Designing an antibody against the ribonuclease P protein

Target, the ribonuclease P protein component from Bacillota: MIVKKKFRLKKDQDFKQVIAANHVQKNRIFVVYSNANEMGYPRVGISVSKKVGSAVTRNRIRRQIRMMVDQIINLEESVDLLIIVRSEYLNGDFEKNSKKLYELIDVPRRIINE

Starting antibody Fv (chains numbered sequentially, with H: for heavy, L: for light and no prefix for the target): VH: QVQLQESGPGLVKPSETLSLTCTVSGGSISEPYIYWGWIRQPPGKGLEWIGSIDYDGYPEYNPSLKSRVTISVDTSKNQFSLKMNSMTAADTAVYYCARDVRVNPGGRLFWRSIVFAYWGQGTLVTVSS VL: QSALTQPPSVSGAPGQRVAISCTGSSANIGAGNYVHWYQQLPRTAPKLLIYGNSERPSGVPDRFSGSQSGTSASLVITGLQPEDEADYFCQSHDNSRGVLVFGTGTKVTVL

Backbone model:
């Protein structure tokens, strides 16, 4: 389960390292930074802007994002992910927001057509 | 078969704004993992990515051009467009629209890239008084 | 300046092998970003030739192959044909600049 403590990217130093690697993907709802790690498992950090709402609201959003990631993440993937939630998140429901996150981090293996 | 066709003026005066449209046929502009891009090539020279946009209207721009470029999408017309302000002679080029595909041949989450899978024919834009 | 450097030209006789290098840095190819290759025949739009370092779209002959090692990539054409005379461009993403970047281009001449 990606919600477990060992799968959390928590330290400011870890956040800085992932951002510094500068593998970034974005859309209207999310900014996702990623970097390889050597743990043998993924670590996920979630940043929600204070503009989004109260601490209670931001923690609810973090739980929703962890649920979304848990549906798609490979527990053997040695990757650090930092997911930054933009204010457009408030304009969607769980299903719409999940789809937009999956489009950034769950890319089909090959999509080249004739 | 997806096809792309650029349209717009071939001549633009210095300091004026270029406006180009790309019409997509044989497929929908609204596809996940697909972006719609603009690339230019000065005569006899190399290729420069200008920017790309997803069907939700979220653009990404070449930082060197960002201050004067706007890319937009009109899903109802199956079109996307380029607006470039403050044109100069250095902006004379063939302008291509392209269907950009996000690929992941190795299945790794953070090794993703954009490939320009299909190109329009290109349209020459000359900046001259 | 392009972040991806290619030789300006290479040449070979029909049937020979030619190789085109694409030299990048730790900010692009060396960061693990994939390399794609395009063929541009005279007065035409570029056409995708190789993607994801080494994958061929349908319709591209197997005499075209791509590889990547370290901060560089290579396109190899074996059994060179007269119709292979064209400009060839590599392309990747440069993480430090935040840009999709094309190589400087290589003209292949068939002798």
């Amino acid at each position: 389960m990606i919600v477990k403590k060992k799968f959390r990217l928590k330290k400011d130093q870890d956040f800085k390292q992932v951002i510094a690697a500068n593998h970034v993907q974005k859309n209207r709802i999310f900014v996702v930074y990623s970097n390889a790690n050597e743990m043998g498992y993924p670590r996920v950090g979630i940043s929600v802007s204070k503009k989004v709402g109260s601490a209670v609201t931001r923690n609810r959003i973090r739980r929703q994002i962890r649920m979304m990631v848990d549906q798609i993440i490979n527990l053997e993937e040695s990757v650090d992910l930092l997911i930054i939630v933009r204010s457009e998140y408030l304009n969607g429901d769980f299903e719409k927001n999940s789809k937009k996150l999956y489009e950034l981090i769950d890319v089909p293996r090959r999509i080249i057509n004739e | 078969q997806v096809q792309l066709q650029e349209s717009g003026p071939g001549l633009v005066k210095p300091s004026e704004t270029l406006s180009l449209t790309c019409t997509v046929s044989g497929g929908s502009i609204s596809e996940p993992y697909i972006y719609w891009g603009w690339i230019r090539q000065p005569p006899g020279k190399g290729l420069e990515w200008i920017g790309s946009i997803d069907y939700d209207g979220y653009p990404e721009y070449n930082p060197s051009l960002k201050s004067r470029v706007t890319i937009s999408v009109d899903t109802s017309k199956n079109q996307f467009s380029l607006k470039m302000n403050s044109m100069t002679a250095a902006d004379t080029a063939v302008y291509y629209c392209a269907r950009d595909v996000r690929v992941n041949p190795g299945g790794r989450l953070f090794w993703r890239s954009i490939v320009f899978a299909y190109w329009g024919q290109g349209t020459l834009v000359t900046v001259s008084s | 300046q392009s972040a991806l450097t290619q030789p300006p030209s290479v040449s070979g006789a029909p049937g020979q092998r030619v190789a085109i290098s694409c030299t990048g840095s730790s900010a692009n190819i060396g960061a693990g970003n994939y390399v794609h290759w395009y063929q541009q025949l005279p007065r035409t739009a570029p056409k995708l030739l190789i993607y994801g370092n080494s994958e061929r779209p349908s319709g591209v002959p197997d005499r075209f192959s791509g590889s990547q090692s370290g901060t560089s990539a290579s396109l190899v054409i074996t059994g060179l044909q007269p119709e292979d005379e064209a400009d060839y461009f590599c392309q990747s993403h440069d993480n430090s600049r935040g840009v999709l970047v094309f190589g400087t281009g290589t003209k292949v001449t068939v002798l």

Nothing here has been assayed, so all structures and effects on binding are computed predictions.

1. Q: H:Asp56 in CDR-H2 forms a salt bridge with Lys100, and its backbone hydrogen-bonds to Arg28. The H:Asp56Asn mutant and its parent, the best design so far, bind about equally. True or false? A: False; predicted binding is far worse, and no reliable pose emerges. Asparagine keeps the shape but drops the charge, so the attraction to Lys100 probably matters.

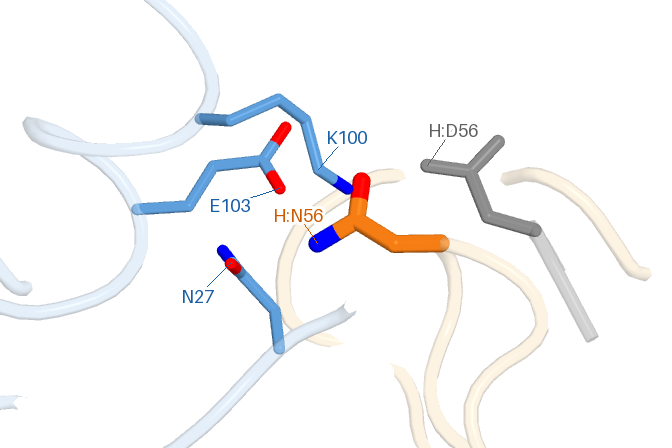
H:Asp56Asn overlaid on the parent's pose, with the old side chain gray, the new one orange, and target residues Asn27, Lys100 and Glu103 blue. Only one of the repeated predictions is pictured each time, with dashes for its possible hydrogen bonds; the discussion ignores those that don't recur across predictions.

2. Q: H:Tyr33 in CDR-H1 lies against Glu103, Asp106, Val107 and Pro108 and hydrogen-bonds to the Asp106 backbone. Is H:Tyr33Phe positive, negative or null for affinity? A: Null, the prediction suggests, so tyrosine stays. Phenylalanine loses the hydrogen bond but keeps the packing and adds Tyr102, while some contacts elsewhere shift from Ile112 to Ile111. The hydroxyl seems dispensable.

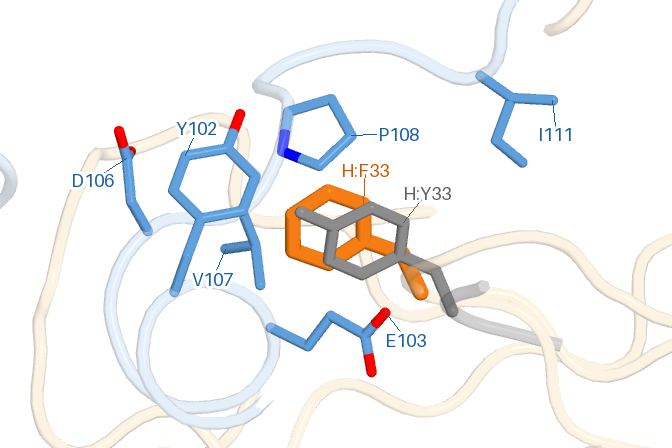
H:Tyr33Phe with target residues Tyr102, Glu103, Asp106, Val107 and Pro108.

3. Q: H:Ala117 in CDR-H3 rests against Ile112. Would the antibody bind better or worse after H:Ala117Gly? A: Far worse, by prediction, with no dependable placement on the target. Glycine may leave a gap beside the hydrophobic Ile112, or make the base of the loop too flexible.

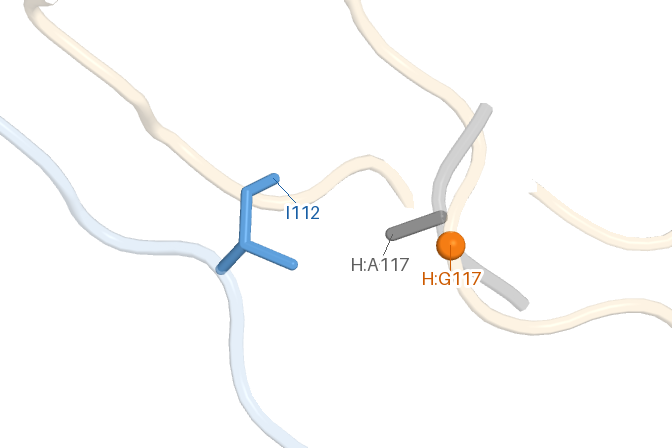
H:Ala117Gly overlaid on the parent's pose, with target residue Ile112.

4. Q: H:Val103 in CDR-H3 also touches Ile112. H:Val103Ile leaves binding about the same. True or false? A: False; the mutant is predicted to bind better and becomes the parent. Isoleucine still meets Ile112, and H:Phe110 gains contact with Glu77. The extra carbon plausibly makes a snugger hydrophobic fit.

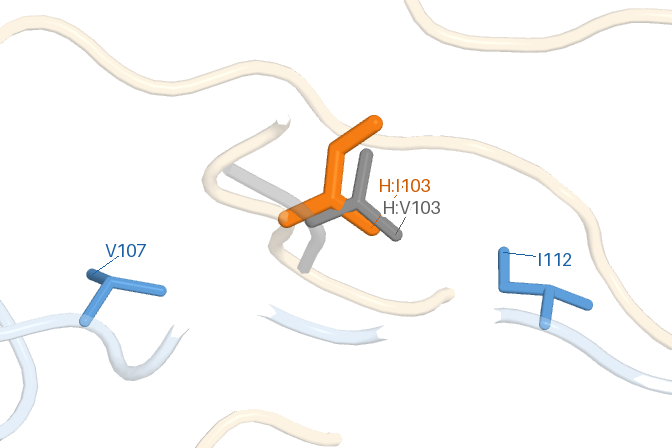
H:Val103Ile with target residues Val107 and Ile112.

5. Q: H:Tyr33 now hydrogen-bonds to the Tyr102 and Asp106 backbones, nearby H:Tyr35 grazes Leu104, H:Tyr55 in CDR-H2 hydrogen-bonds to Glu103, and H:Asn104 in CDR-H3 to the Val107 backbone. How would you rate H:Tyr33Arg, H:Tyr35Lys, H:Tyr55Glu and H:Asn104Ser together? A: Strongly negative for predicted affinity, and no trustworthy pose results. Lost aromatic packing and an acid facing Glu103 are possible causes, but no single mutation can be blamed.

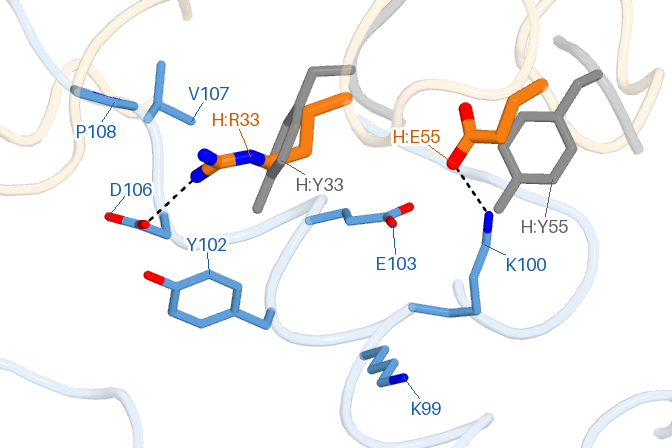
H:Tyr33Arg and H:Tyr55Glu with target residues including Lys100, Glu103, Asp106 and Val107.

6. Q: L:Ser58 in CDR-L2 hydrogen-bonds to Asn113 and the Glu114 backbone, at the target's C-terminus. Would L:Ser58Arg strengthen or weaken binding? A: Neither; modelled binding is similar, and serine stays. Arginine keeps the packing against Asn113 and the backbone-to-backbone bond with Glu114, suggesting that the lost side-chain bonds add little.

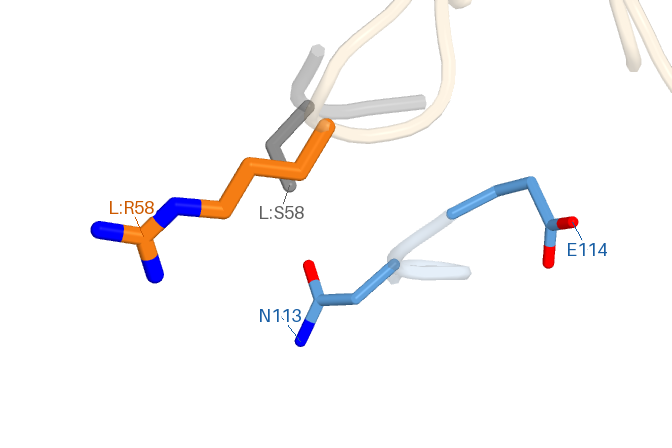
L:Ser58Arg with target residues Asn113 and Glu114.

7. Q: H:Tyr55 hydrogen-bonds to Glu103, on a target helix. The H:Tyr55Phe mutant binds about as well as the parent. True or false? A: False; it is predicted to bind worse and is dropped. Phenylalanine makes no lasting target contact, so the hydroxyl's bond to Glu103 appears useful in this parent.

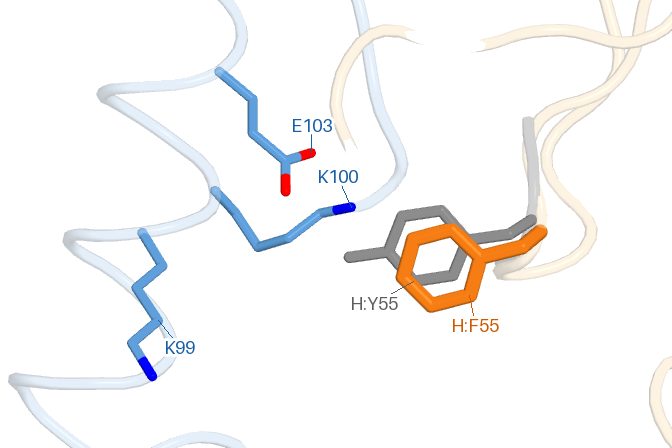
H:Tyr55Phe with target residues Lys99, Lys100 and Glu103.

8. Q: H:Phe110 in CDR-H3 sits among Glu77, Val79, Leu81 and Ile105. Is H:Phe110Gln positive, negative or null? A: Most likely null, as computed, and the parent stands. Glutamine touches Ser34 and Val79, its backbone hydrogen-bonds to Ser34, and H:Ile103 reaches Arg110. These gains may offset the lost hydrophobic packing.

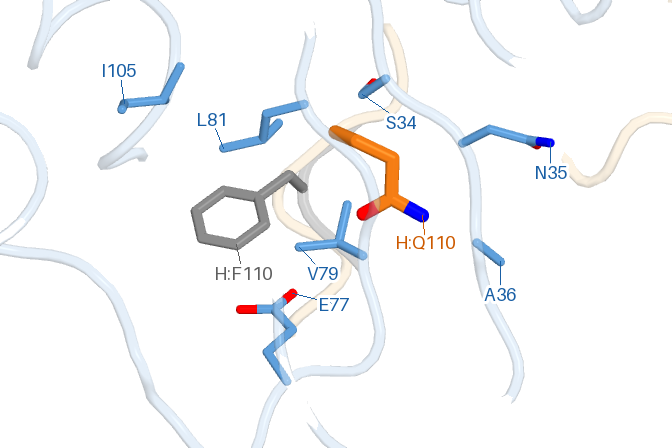
H:Phe110Gln with target residues Ser34, Glu77, Val79, Leu81 and Ile105.

9. Q: H:Glu60 in CDR-H2 only brushes Lys26. Would binding be better or worse after H:Glu60Asp? A: Neither; it is expected to be similar, so glutamate remains. The shorter acid has no persistent target contact, and the original touch was probably worth little.

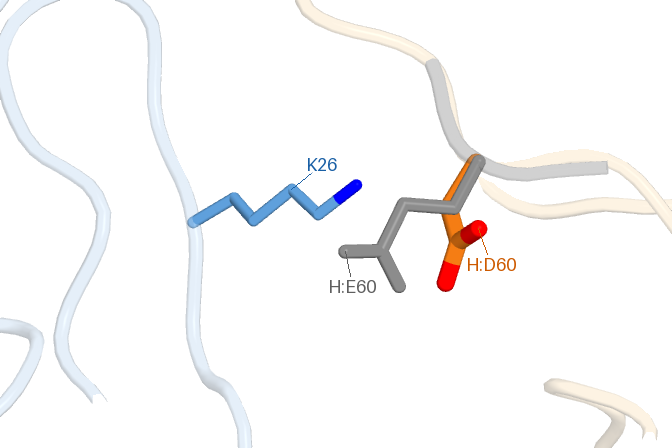
H:Glu60Asp with target residue Lys26.

10. Q: H:Pro59 in CDR-H2 makes no consistent contact with the target. H:Pro59Ala leaves binding about the same. True or false? A: False; predicted binding improves, and this mutant becomes the parent. Alanine makes no consistent contact either, although in CDR-H3 H:Val101 now touches Arg110 and the H:Pro105 backbone hydrogen-bonds to Arg109. Local contacts do not explain the gain; removing proline's rigid ring may let the loops settle differently.

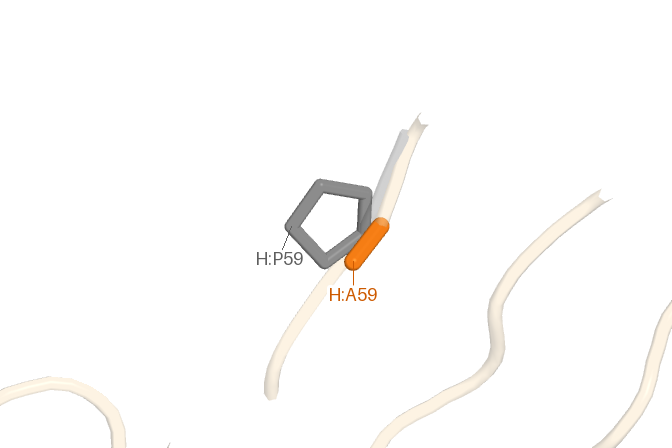
H:Pro59Ala, with no target residue near enough to draw.

11. Q: H:Asp54 in CDR-H2 forms a salt bridge with Lys100. How would you rate H:Asp54Glu for affinity? A: Null, by prediction, so aspartate stays. Glutamate keeps the bridge but approaches the like-charged Glu103. Meanwhile Arg28 gains a salt bridge with H:Asp56 and loses its bond to the H:Gly57 backbone, so the changes may cancel.

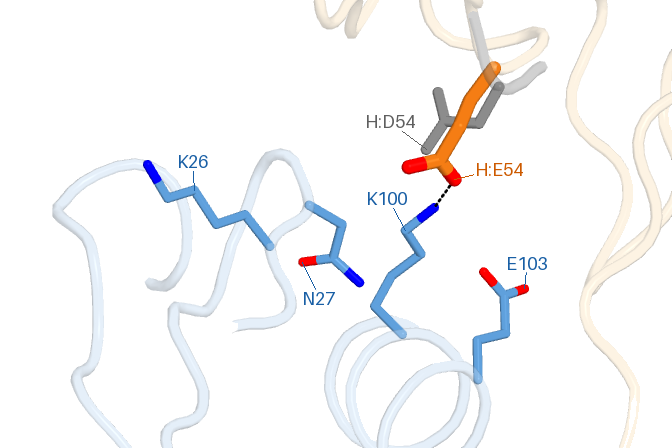
H:Asp54Glu with target residues Lys26, Asn27, Lys100 and Glu103.

12. Q: H:Pro32 in CDR-H1 touches Glu103, while H:Arg102 in CDR-H3 hydrogen-bonds to Gln25 and lies against Val107. L:His93 and L:Gly98 in CDR-L3 have no stable target contacts. Would the antibody bind better or worse with H:Pro32Arg, H:Arg102Val, L:His93Lys and L:Gly98Gln? A: Better, as modelled, and all four pass into the parent. H:Arg32 forms a salt bridge with Glu103 and hydrogen-bonds to the Lys99 backbone, while H:Val102 keeps only the Val107 contact. L:Lys93 bonds to the Val24 backbone, and L:Gln98 bonds to Asn22 and touches Val24. Longer polar side chains plausibly help by reaching new partners, though their individual shares are unknown.

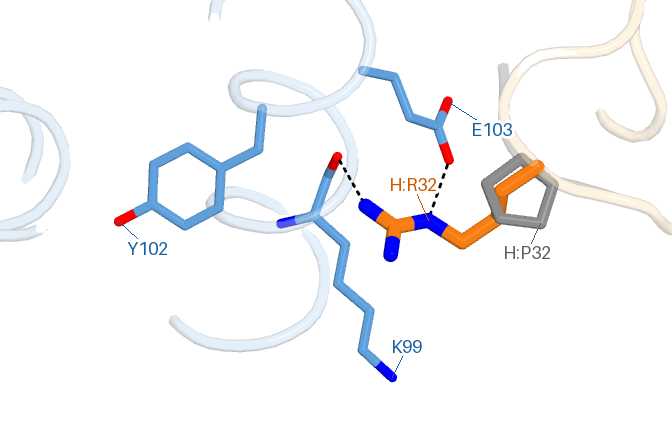
H:Pro32Arg with target residues Lys99, Tyr102 and Glu103.

13. Q: H:Tyr58 in CDR-H2 covers Lys26, Asn27 and Arg28 and hydrogen-bonds to Arg86. H:Ala117 and the framework residue L:Tyr51 touch Ile112, and L:Asn95 in CDR-L3 bonds to Asn22 and His23. A mutant combining H:Tyr58Thr, H:Ala117Lys, L:Tyr51Gly and L:Asn95Gln matches the parent. True or false? A: False; computed binding is far worse, with no convincing pose. Removing two aromatic rings and placing a charge beside Ile112 could each hurt, but the effects cannot be separated.

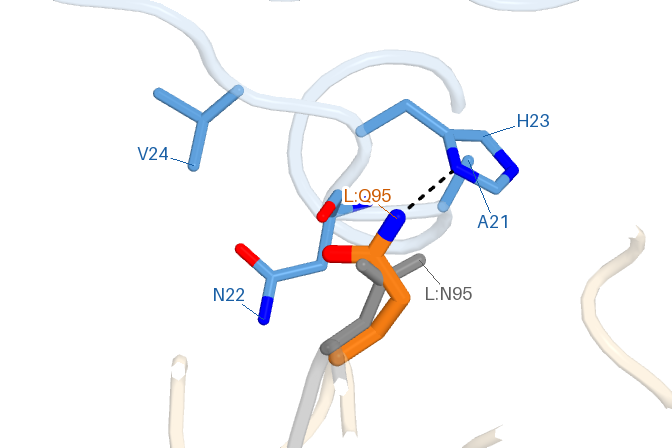
L:Asn95Gln with target residues Ala21, Asn22, His23 and Val24.

14. Q: H:Tyr55 still hydrogen-bonds to Glu103. In the present parent, is H:Tyr55Phe positive, negative or null? A: Null this time, the prediction suggests, and tyrosine is retained. The bond disappears as in mutant 7, while L:Tyr51 gains contact with Ile111. Perhaps H:Arg32, which now also holds Glu103, makes the hydroxyl less necessary.

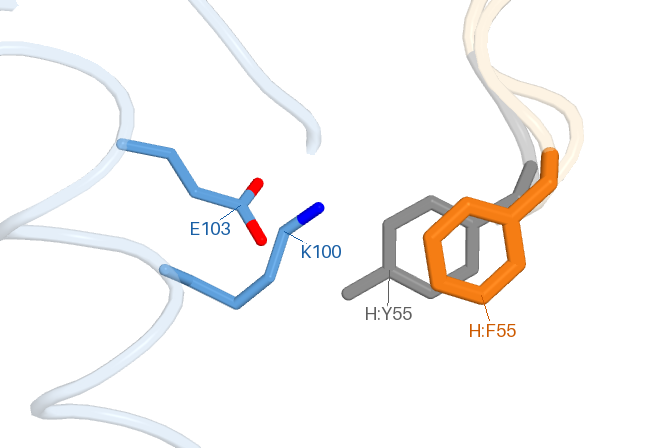
H:Tyr55Phe with target residues Lys100 and Glu103.

15. Q: H:Arg112 in CDR-H3 lies against Gln25, Leu104 and Val107. Would the antibody hold the target more or less tightly after H:Arg112Ser? A: Neither; predicted binding is similar, and the parent is unchanged. Serine touches only Val107, and L:Pro57 picks up Glu114. The long arginine's additional contacts seem to contribute little overall.

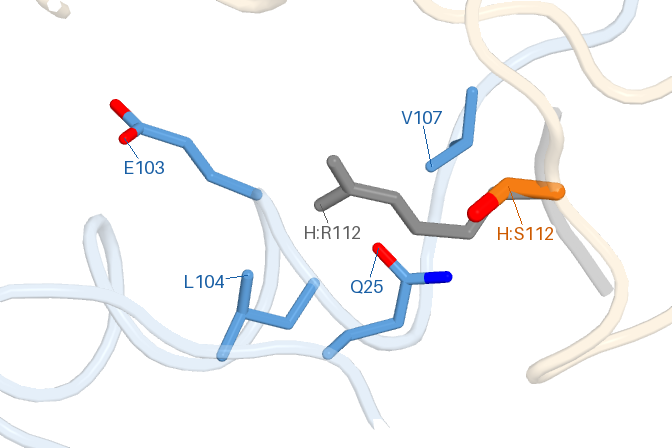
H:Arg112Ser with target residues Gln25, Glu103, Leu104 and Val107.

16. Q: H:Tyr33 touches Glu103, Val107 and Pro108, H:Asp56 pairs with Lys100, H:Ile103 meets Ile112, and H:Phe110 sits among Ile73, Val79, Leu81 and Ile105. Together, H:Tyr33Thr, H:Asp56Ile, H:Ile103Val and H:Phe110Ser leave binding about equal. True or false? A: False; the mutant is predicted to bind far worse and cannot be reliably placed. Losing the H:Asp56 charge and reverting H:Ile103 are suspects, given mutants 1 and 4, though the lost rings may also count.

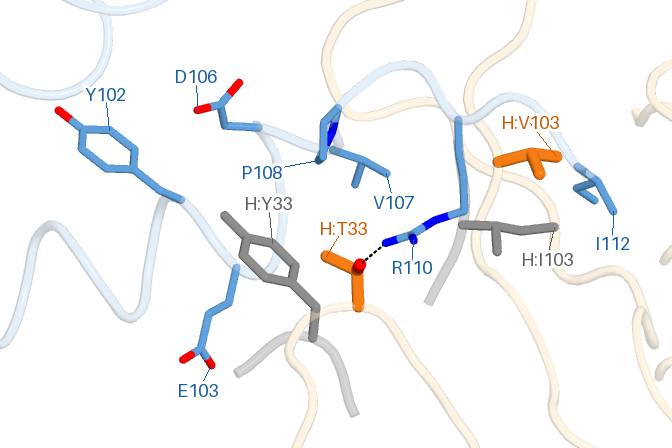
H:Tyr33Thr and H:Ile103Val with target residues including Glu103, Val107, Pro108 and Ile112.

The best design overall is mutant 12, predicted to bind far better than the starting antibody, with a confidently modelled interface. It carries H:Pro32Arg, H:Pro59Ala, H:Arg102Val, H:Val103Ile, L:His93Lys and L:Gly98Gln.

Final sequence: VH: QVQLQESGPGLVKPSETLSLTCTVSGGSISERYIYWGWIRQPPGKGLEWIGSIDYDGYAEYNPSLKSRVTISVDTSKNQFSLKMNSMTAADTAVYYCARDVVINPGGRLFWRSIVFAYWGQGTLVTVSS VL: QSALTQPPSVSGAPGQRVAISCTGSSANIGAGNYVHWYQQLPRTAPKLLIYGNSERPSGVPDRFSGSQSGTSASLVITGLQPEDEADYFCQSKDNSRQVLVFGTGTKVTVL

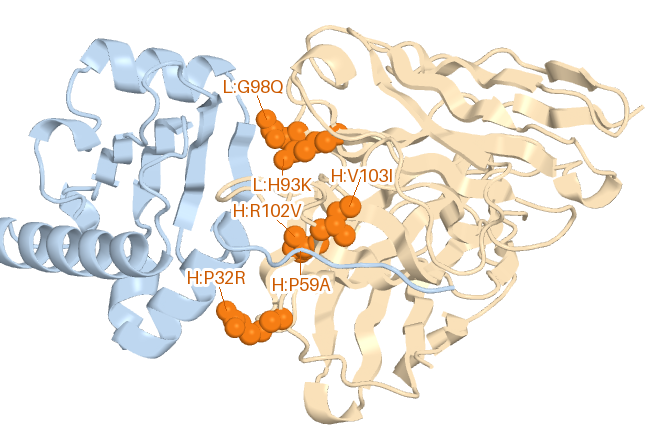
The whole final complex, with the target pale blue, the antibody pale orange and side chains that differ from the start as orange spheres.

Against this target, the predictions favor matching the charges on the helix bearing Lys100 and Glu103. Lys100 takes acids: H:Asp56, where even the neutral amide is very costly, and either aspartate or glutamate at H:54. Glu103 takes hydrogen-bond donors, here H:Tyr55 and the positively charged H:Arg32. Beside them, either tyrosine or phenylalanine at H:33 covers Val107 and Pro108.

They also favor close hydrophobic packing around Ile112, supplied by H:Ile103, H:Ala117, L:Leu48 and L:Tyr51. Long polar residues at L:93 and L:98 reach Val24 and Asn22, though their benefit is seen only together with H:Arg32 and H:Val102. Away from direct contact, alanine is preferred to proline at H:59. H:60, H:110, H:112 and L:58 each tolerate the single substitution tried.

The predictions argue against neutralizing H:Asp56, stripping away packing around Ile112, or replacing several interface aromatics at once with small or charged residues.